A phenylalanine at the end of a helix, close to a tryptophan and a leucine, marks the site studied here on the delta chain of a bacterial vanadium-iron nitrogenase. The binder is a 68-residue miniprotein that lays two helices against it. All structures and outcomes are computed, and no experiment supports them.

Target sequence: MSQSHLDDLFAYVEERCLWQFFSRTWDREENIEGVLNQVGRLLTGQEPLRGTPQERLFYADALAMANDVRERFPWASQVNKEEIEFLLDGLKSRLVDVTITRSTNRELNHHLY

Starting binder: MLEELRRKRRQAERAKERMLRVAVRFVEENGDRVSPENYEQIIIFAAFYDRRLRRLDRMIEEEERRQQ

Predicted structure:
């Protein structure tokens, strides 16, 4: 798998996640982690988690994303599992950091008033 | 190593460009529905990428001096 193909896959996934984040669908830390964990399981061929209502919600969002990725990049099933996990872990960390920063700023502003 | 740092710098710059492109598209598609929280999210994201680029620039400068 060439590096340019991996770069294209990563760019698409990141842009989809950023759109969901700006749309406030994934703006809580637990939602971001939950959905991206399910995406990783679906893209690497693992069984999704569906035992709780929250897990079923994460699964539904993750399935939509995984299907879009597979449609755009049919070869994604051939990508090494560790590379997929590395991609998603980095993205998860960035989105969580922005969410924590936003929450901290709101707490400081609340105190000032 | 200098080449690795420059590669990471290019990757971070491209990631910032992608984030900004998505933010512009979101603002254009949602118009007056874009909330103050959406603008705050964009500002925080931009600051995150700017800090990373500045860190990489410092590391590249230090490595360039070391190799002189």
């Amino acid at each position: 798998m060439s590096q340019s193909h991996l770069d294209d896959l990563f760019a698409y996934v990141e842009e989809r996640c950023l759109w969901q984040f700006f749309s406030r669908t994934w703006d809580r830390e637990e939602n971001i982690e939950g959905v991206l964990n399910q995406v990783g399981r679906l893209l690497t061929g693992q069984e999704p988690l569906r035992g709780t209502p929250q897990e079923r919600l994460f699964y539904a969002d993750a399935l939509a994303m995984a299907n879009d990725v597979r449609e755009r990049f049919p070869w994604a099933s051939q990508v090494n599992k560790e590379e997929i996990e590395f991609l998603l872990d980095g993205l998860k960390s960035r989105l969580v950091d922005v969410t924590i920063t936003r929450s901290t700023n709101r707490e400081l502003n609340h105190h000032l008033y | 190593m200098l080449e690795e740092l420059r590669r990471k710098r290019r990757q971070a710059e491209r990631a910032k460009e992608r984030m900004l492109r998505v933010a512009v598209r979101f603002v254009e598609e949602n118009g007056d529905r874009v909330s103050p929280e959406n603008y705050e999210q964009i500002i925080i994201f931009a600051a995150f990428y700017d800090r990373r680029l500045r860190r990489l620039d410092r590391m590249i400068e230090e490595e360039e001096r070391r190799q002189q």

Replacements always refer to the binder. Each variant is built on and compared with the reference, the best design so far, which is initially the starting binder.

The first variant, F26Y, alters a ring in the binder's first helix that rests on the target's Trp19, Phe22 and Ser23. The modelled interface deteriorates sharply, and no reliable pose emerges. Tyrosine adds only a hydroxyl, which may find neither room nor a polar partner here.

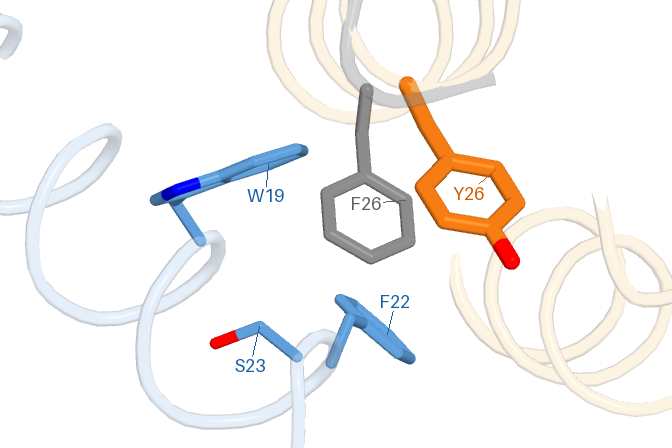
F26Y beside target Trp19, Phe22 and Ser23, with the old side chain gray, the new one orange and target residues blue. Throughout, dashed lines are the polar contacts of just the one model drawn; some don't hold up in repeat predictions, and the text doesn't count them.

E37W/Q41M changes the second helix, where Glu37 forms salt bridges with the target's Arg24 and Arg106, and Gln41 lies against its Phe21, Phe22 and Arg102. Computed binding goes down, and the binder's placement becomes uncertain. Removing polar groups beside these arginines may be costly, though neither replacement can be blamed individually.

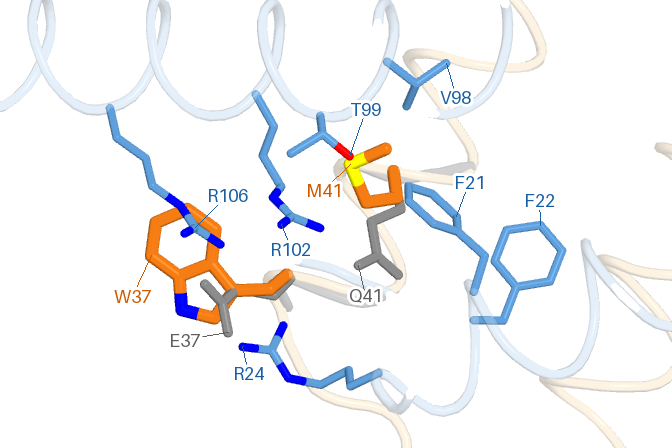
E37W/Q41M, overlaid on the reference pose, near target Phe21, Phe22, Arg24, Arg102 and Arg106.

F26L puts an aliphatic side chain in place of the ring that meets target Trp19, Phe22 and Ser23. This variant comes out behind in the prediction, with no dependable pose. Leucine is hydrophobic but probably cannot reproduce a flat aromatic face.

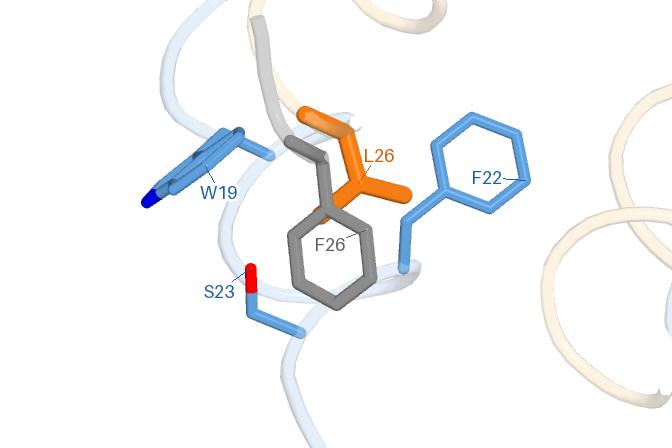
F26L with target Trp19, Phe22 and Ser23.

F26I offers isoleucine to the same patch of the target. The predicted loss is large, and again the complex is poorly defined. Isoleucine also lacks the ring, and branching close to the backbone may make its fit more awkward.

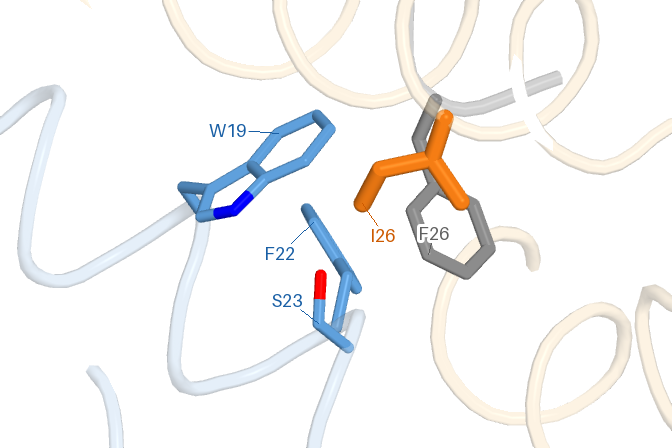
F26I with target Trp19, Phe22 and Ser23.

A15G removes a methyl group in the first helix that only grazes the target's Glu14. Computed binding is essentially unchanged. Glycine makes no lasting contact, suggesting that the methyl contributes little.

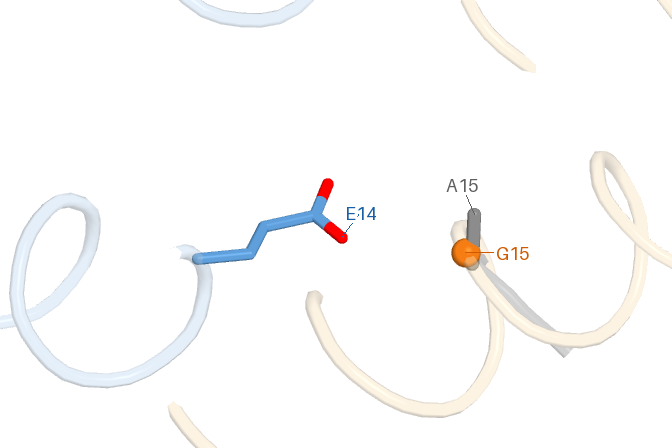
A15G next to target Glu14.

I44R introduces a charge where the second helix leans on target Val98, Thr101 and Arg102. The prediction stays about level. The new arginine lies against Arg102 despite their like charges, and binder Glu37 loses its salt bridge to Arg106. The position appears tolerant, perhaps because a long side chain can turn its charge toward solvent.

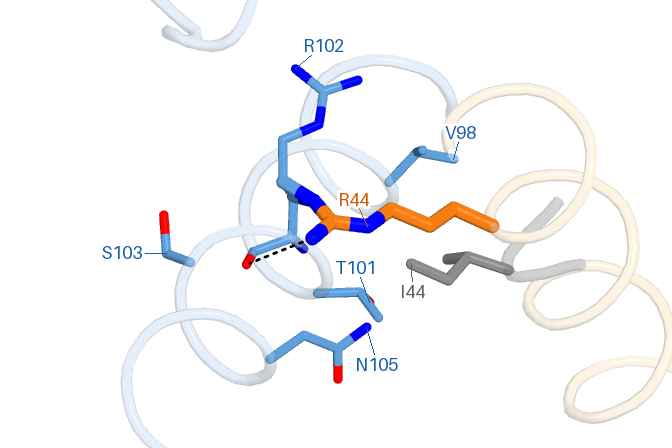
I44R near target Val98, Thr101 and Arg102.

Q41L replaces the glutamine that touches target Phe21, Phe22 and Arg102. The variant is predicted to bind more weakly and has no trustworthy pose. Despite the neighbouring rings, this spot may need a side chain with a polar tip.

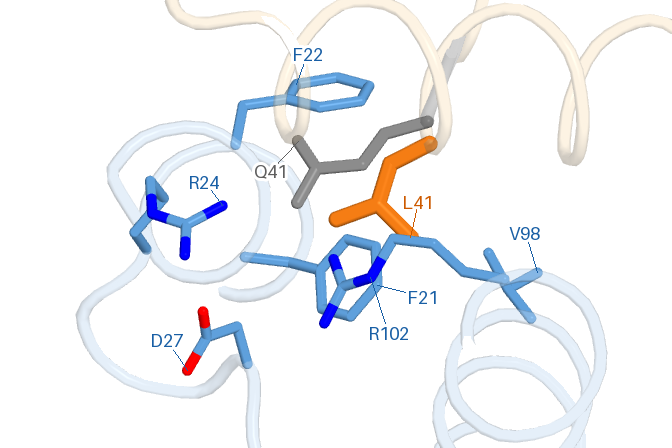
Q41L, overlaid on the reference pose, among target Phe21, Phe22, Arg24, Asp27 and Arg102.

F48E exchanges a second-helix ring that just brushes target Arg94 and Asp97 for an acid. The modelled interface neither improves nor deteriorates appreciably. Glu48 rests on target Val98, while binder Glu37 parts from Arg106 and Gln41 from Phe22. The ring seems to carry little of the interface in this reference.

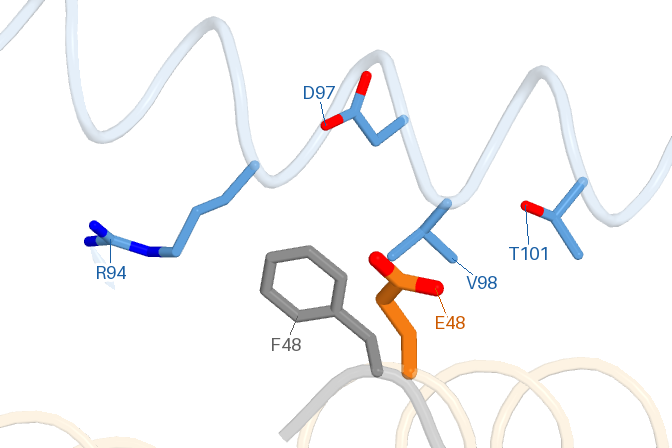
F48E with target Arg94, Asp97, Val98 and Thr101.

R18N shortens a first-helix residue that lies along target Ala11 and Glu15 and pairs with Glu14. Computed binding holds roughly steady. Asparagine keeps only the contact with Glu15, so the salt bridge appears dispensable, as exposed ones often are.

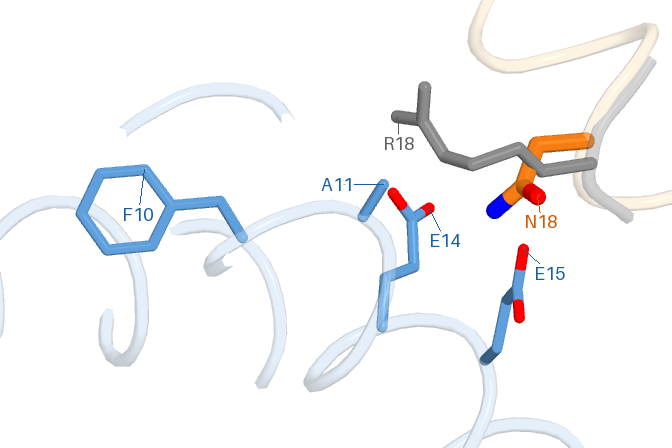
R18N near target Ala11, Glu14 and Glu15.

F26L/Q41R alters both the ring against target Trp19, Phe22 and Ser23 and the glutamine against Phe21, Phe22 and Arg102. The result is a predicted loss, without a well-defined pose. F26L alone does the same, so this says little about the arginine.

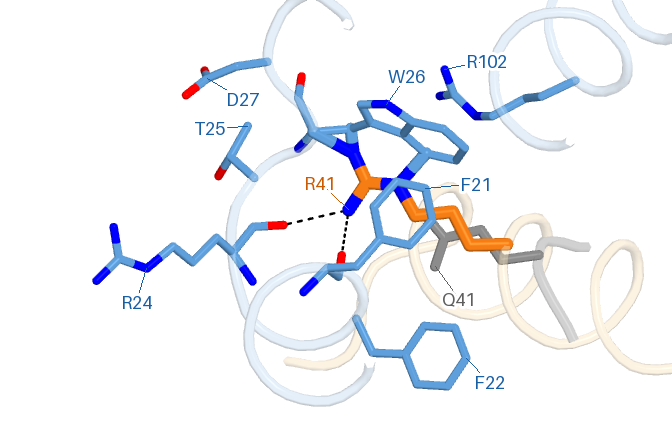
Q41R, from F26L/Q41R, near target Phe21, Phe22, Arg24, Asp27 and Arg102.

A15W/Q41R combines that replacement of the glutamine with a large ring in place of the alanine grazing target Glu14. The modelled interface improves, and this variant becomes the reference. Trp15 reaches the target's Arg94. Arg41 still touches Phe21 and Phe22, hydrogen-bonds to the Phe21 backbone and forms a salt bridge with Asp27, although it sits close to the like charges of Arg24 and Arg102. Elsewhere, binder Arg25 takes over from Arg21 in pairing with target Glu15, and binder Met19 reaches Phe22. Added surface and new polar bonds could both help, but their shares cannot be separated.

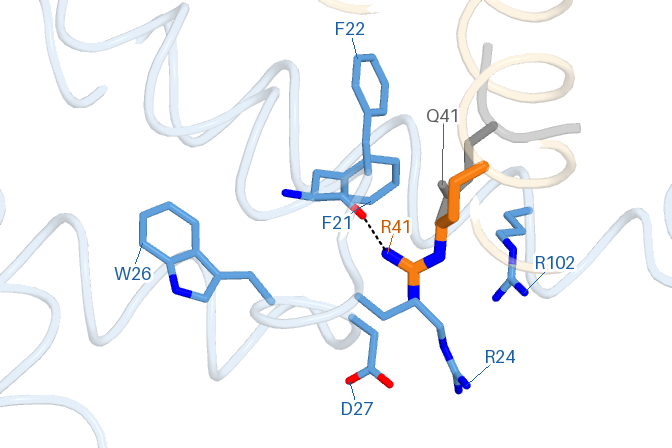
Q41R, from A15W/Q41R, with target Phe21, Phe22, Arg24, Trp26, Asp27 and Arg102.

V22F enlarges a first-helix valine nestled among the target's Glu15, Leu18 and Phe22. Computed binding goes down steeply, leaving no credible pose. The space probably fits a small side chain, and a ring would force the helices apart.

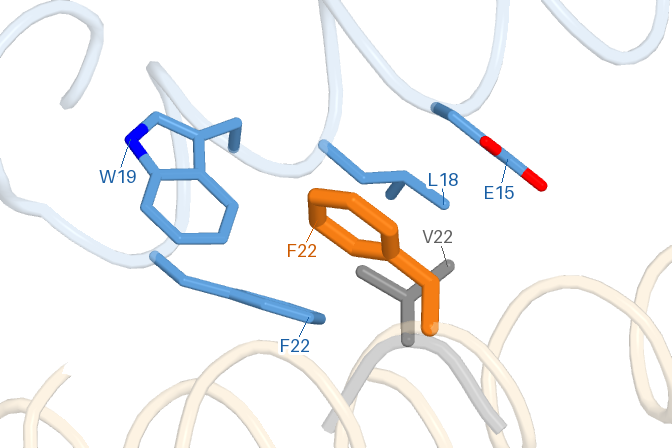
V22F among target Glu15, Leu18, Trp19 and Phe22.

F48Y adds a hydroxyl to a ring that, in the current reference, sits on target Asp97, Val98 and Thr101. It comes out ahead in the prediction and is carried forward. Tyr48 stays against Asp97 and Val98 and hydrogen-bonds to Asp97. Offering a donor to this acid while keeping the ring plausibly explains the gain.

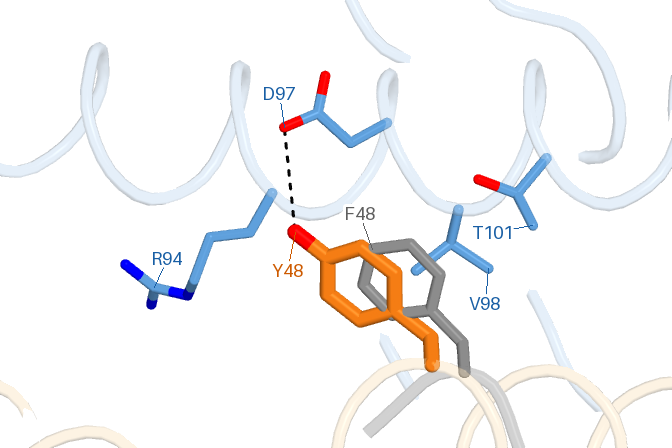
F48Y with target Arg94, Asp97, Val98 and Thr101.

M19A trims a first-helix methionine that contacts target Leu18 and Phe22. The variant is predicted to bind more tightly and becomes the reference. Ala19 touches only Leu18, but binder Trp15, one turn away, now also settles against target Glu14, Leu18 and Leu91. The smaller residue seems to make room for the tryptophan, outweighing lost contacts such as that of binder Phe45 with Leu95.

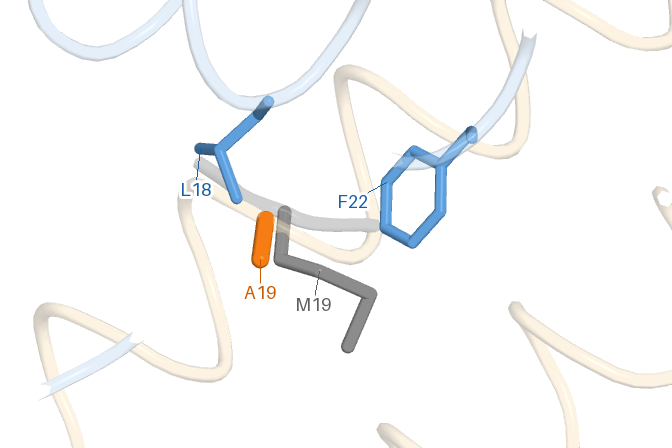
M19A beside target Leu18 and Phe22.

A19T/R55E changes the alanine on target Leu18 together with a second-helix arginine that has no persistent target contact. Computed binding goes down. Thr19 merely skims Leu18 and Phe22, Glu55 stays clear of the target, and binder Trp15 withdraws from Glu14, Leu18 and Leu91. Crowding by threonine is a likely cause, though this pair cannot establish it.

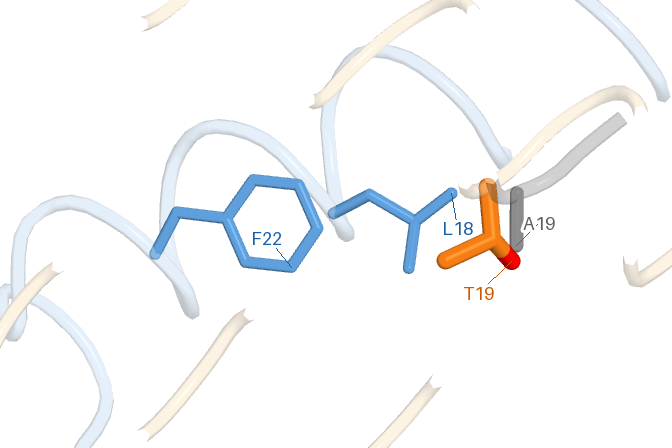
A19T, from A19T/R55E, beside target Leu18 and Phe22.

E29R reverses the charge of a first-helix residue lying on the target's Trp19. The variant falls behind in the prediction. Arg29 still touches Trp19, yet distant binder Trp15 loses its hold on Glu14, Leu18 and Leu91. The local contacts do not explain this.

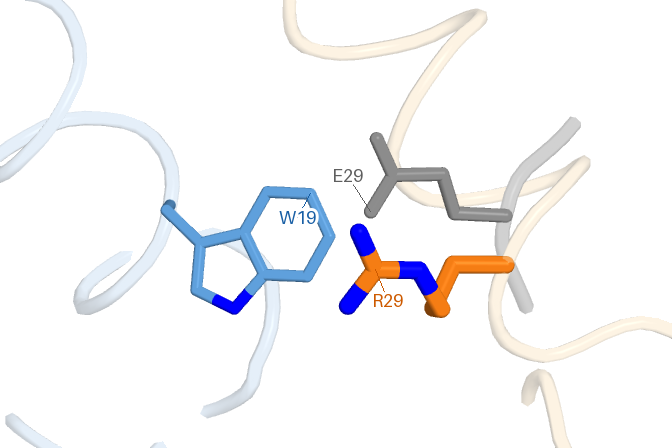
E29R against target Trp19.

A19T now alters the alanine on target Leu18 with no accompanying replacement. The modelled interface deteriorates, so threonine suffices for a loss without R55E. It again skims Leu18 and Phe22, and binder Trp15 gives up the same contacts. Binder Tyr48 regains a hydrogen bond to Asp97 that the reference lacks, but this does not compensate. Even a modest branched side chain appears to obstruct the tryptophan.

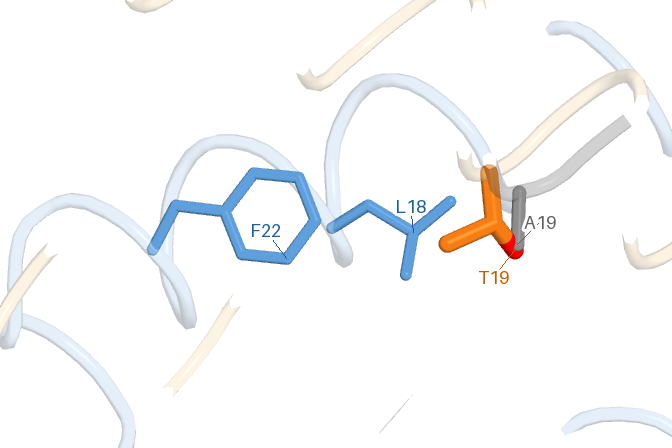
A19T alone, beside target Leu18 and Phe22.

A19F/I43V puts a ring in place of the alanine on target Leu18 and shortens a second-helix isoleucine that does not steadily touch the target. The predicted loss is large. Phe19 meets target Phe22, Val43 remains out of contact, and binder Trp15 again leaves Glu14, Leu18 and Leu91. This fits the pattern of methionine and threonine at position 19, although I43V may contribute.

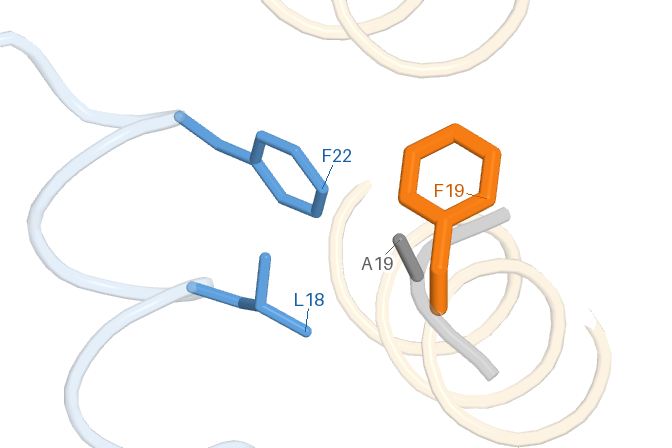
A19F, from A19F/I43V, beside target Leu18 and Phe22.

The best design overall is therefore A15W/M19A/Q41R/F48Y. It comes out far ahead of the starting binder in the prediction, with a confidently modelled interface.

Final binder: MLEELRRKRRQAERWKERALRVAVRFVEENGDRVSPENYERIIIFAAYYDRRLRRLDRMIEEEERRQQ

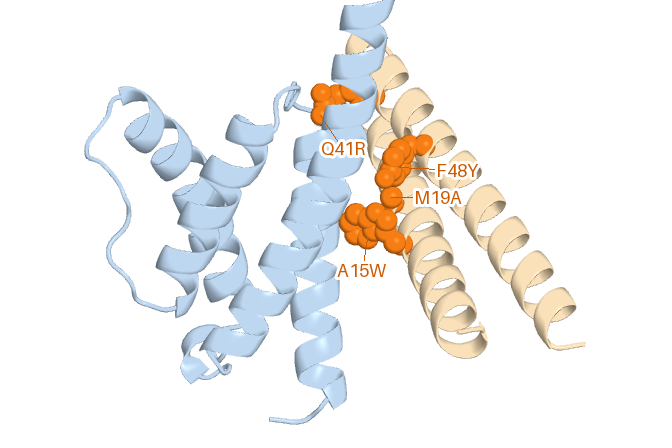
The final complex, with the target pale blue, the binder pale orange and side chains that differ from the start as orange spheres.

The predictions favor a closely fitted hydrophobic core on the target's Leu18, Trp19, Phe21 and Phe22. Binder position 26 prefers phenylalanine over tyrosine, leucine or isoleucine, and position 22 prefers compact valine over a ring. Binder Ala23, Ile42 and Phe45 complete this core, though they are never varied. Tryptophan at 15 with alanine at 19 extends it toward target Leu91 and Arg94, and larger residues at 19 are best avoided.

Around the core, the predictions favor selected polar groups. Arginine at binder position 41, successful only when introduced with Trp15, hydrogen-bonds to the backbone of target Phe21 and Trp26 in the final model, while leucine there is disfavored. Tyrosine suits position 48, beside target Asp97 and Val98, although its hydrogen bond comes and goes between models. Glutamate is preferred to arginine at 29, whereas positions 18 and 44 tolerate the replacements tried without any predicted gain.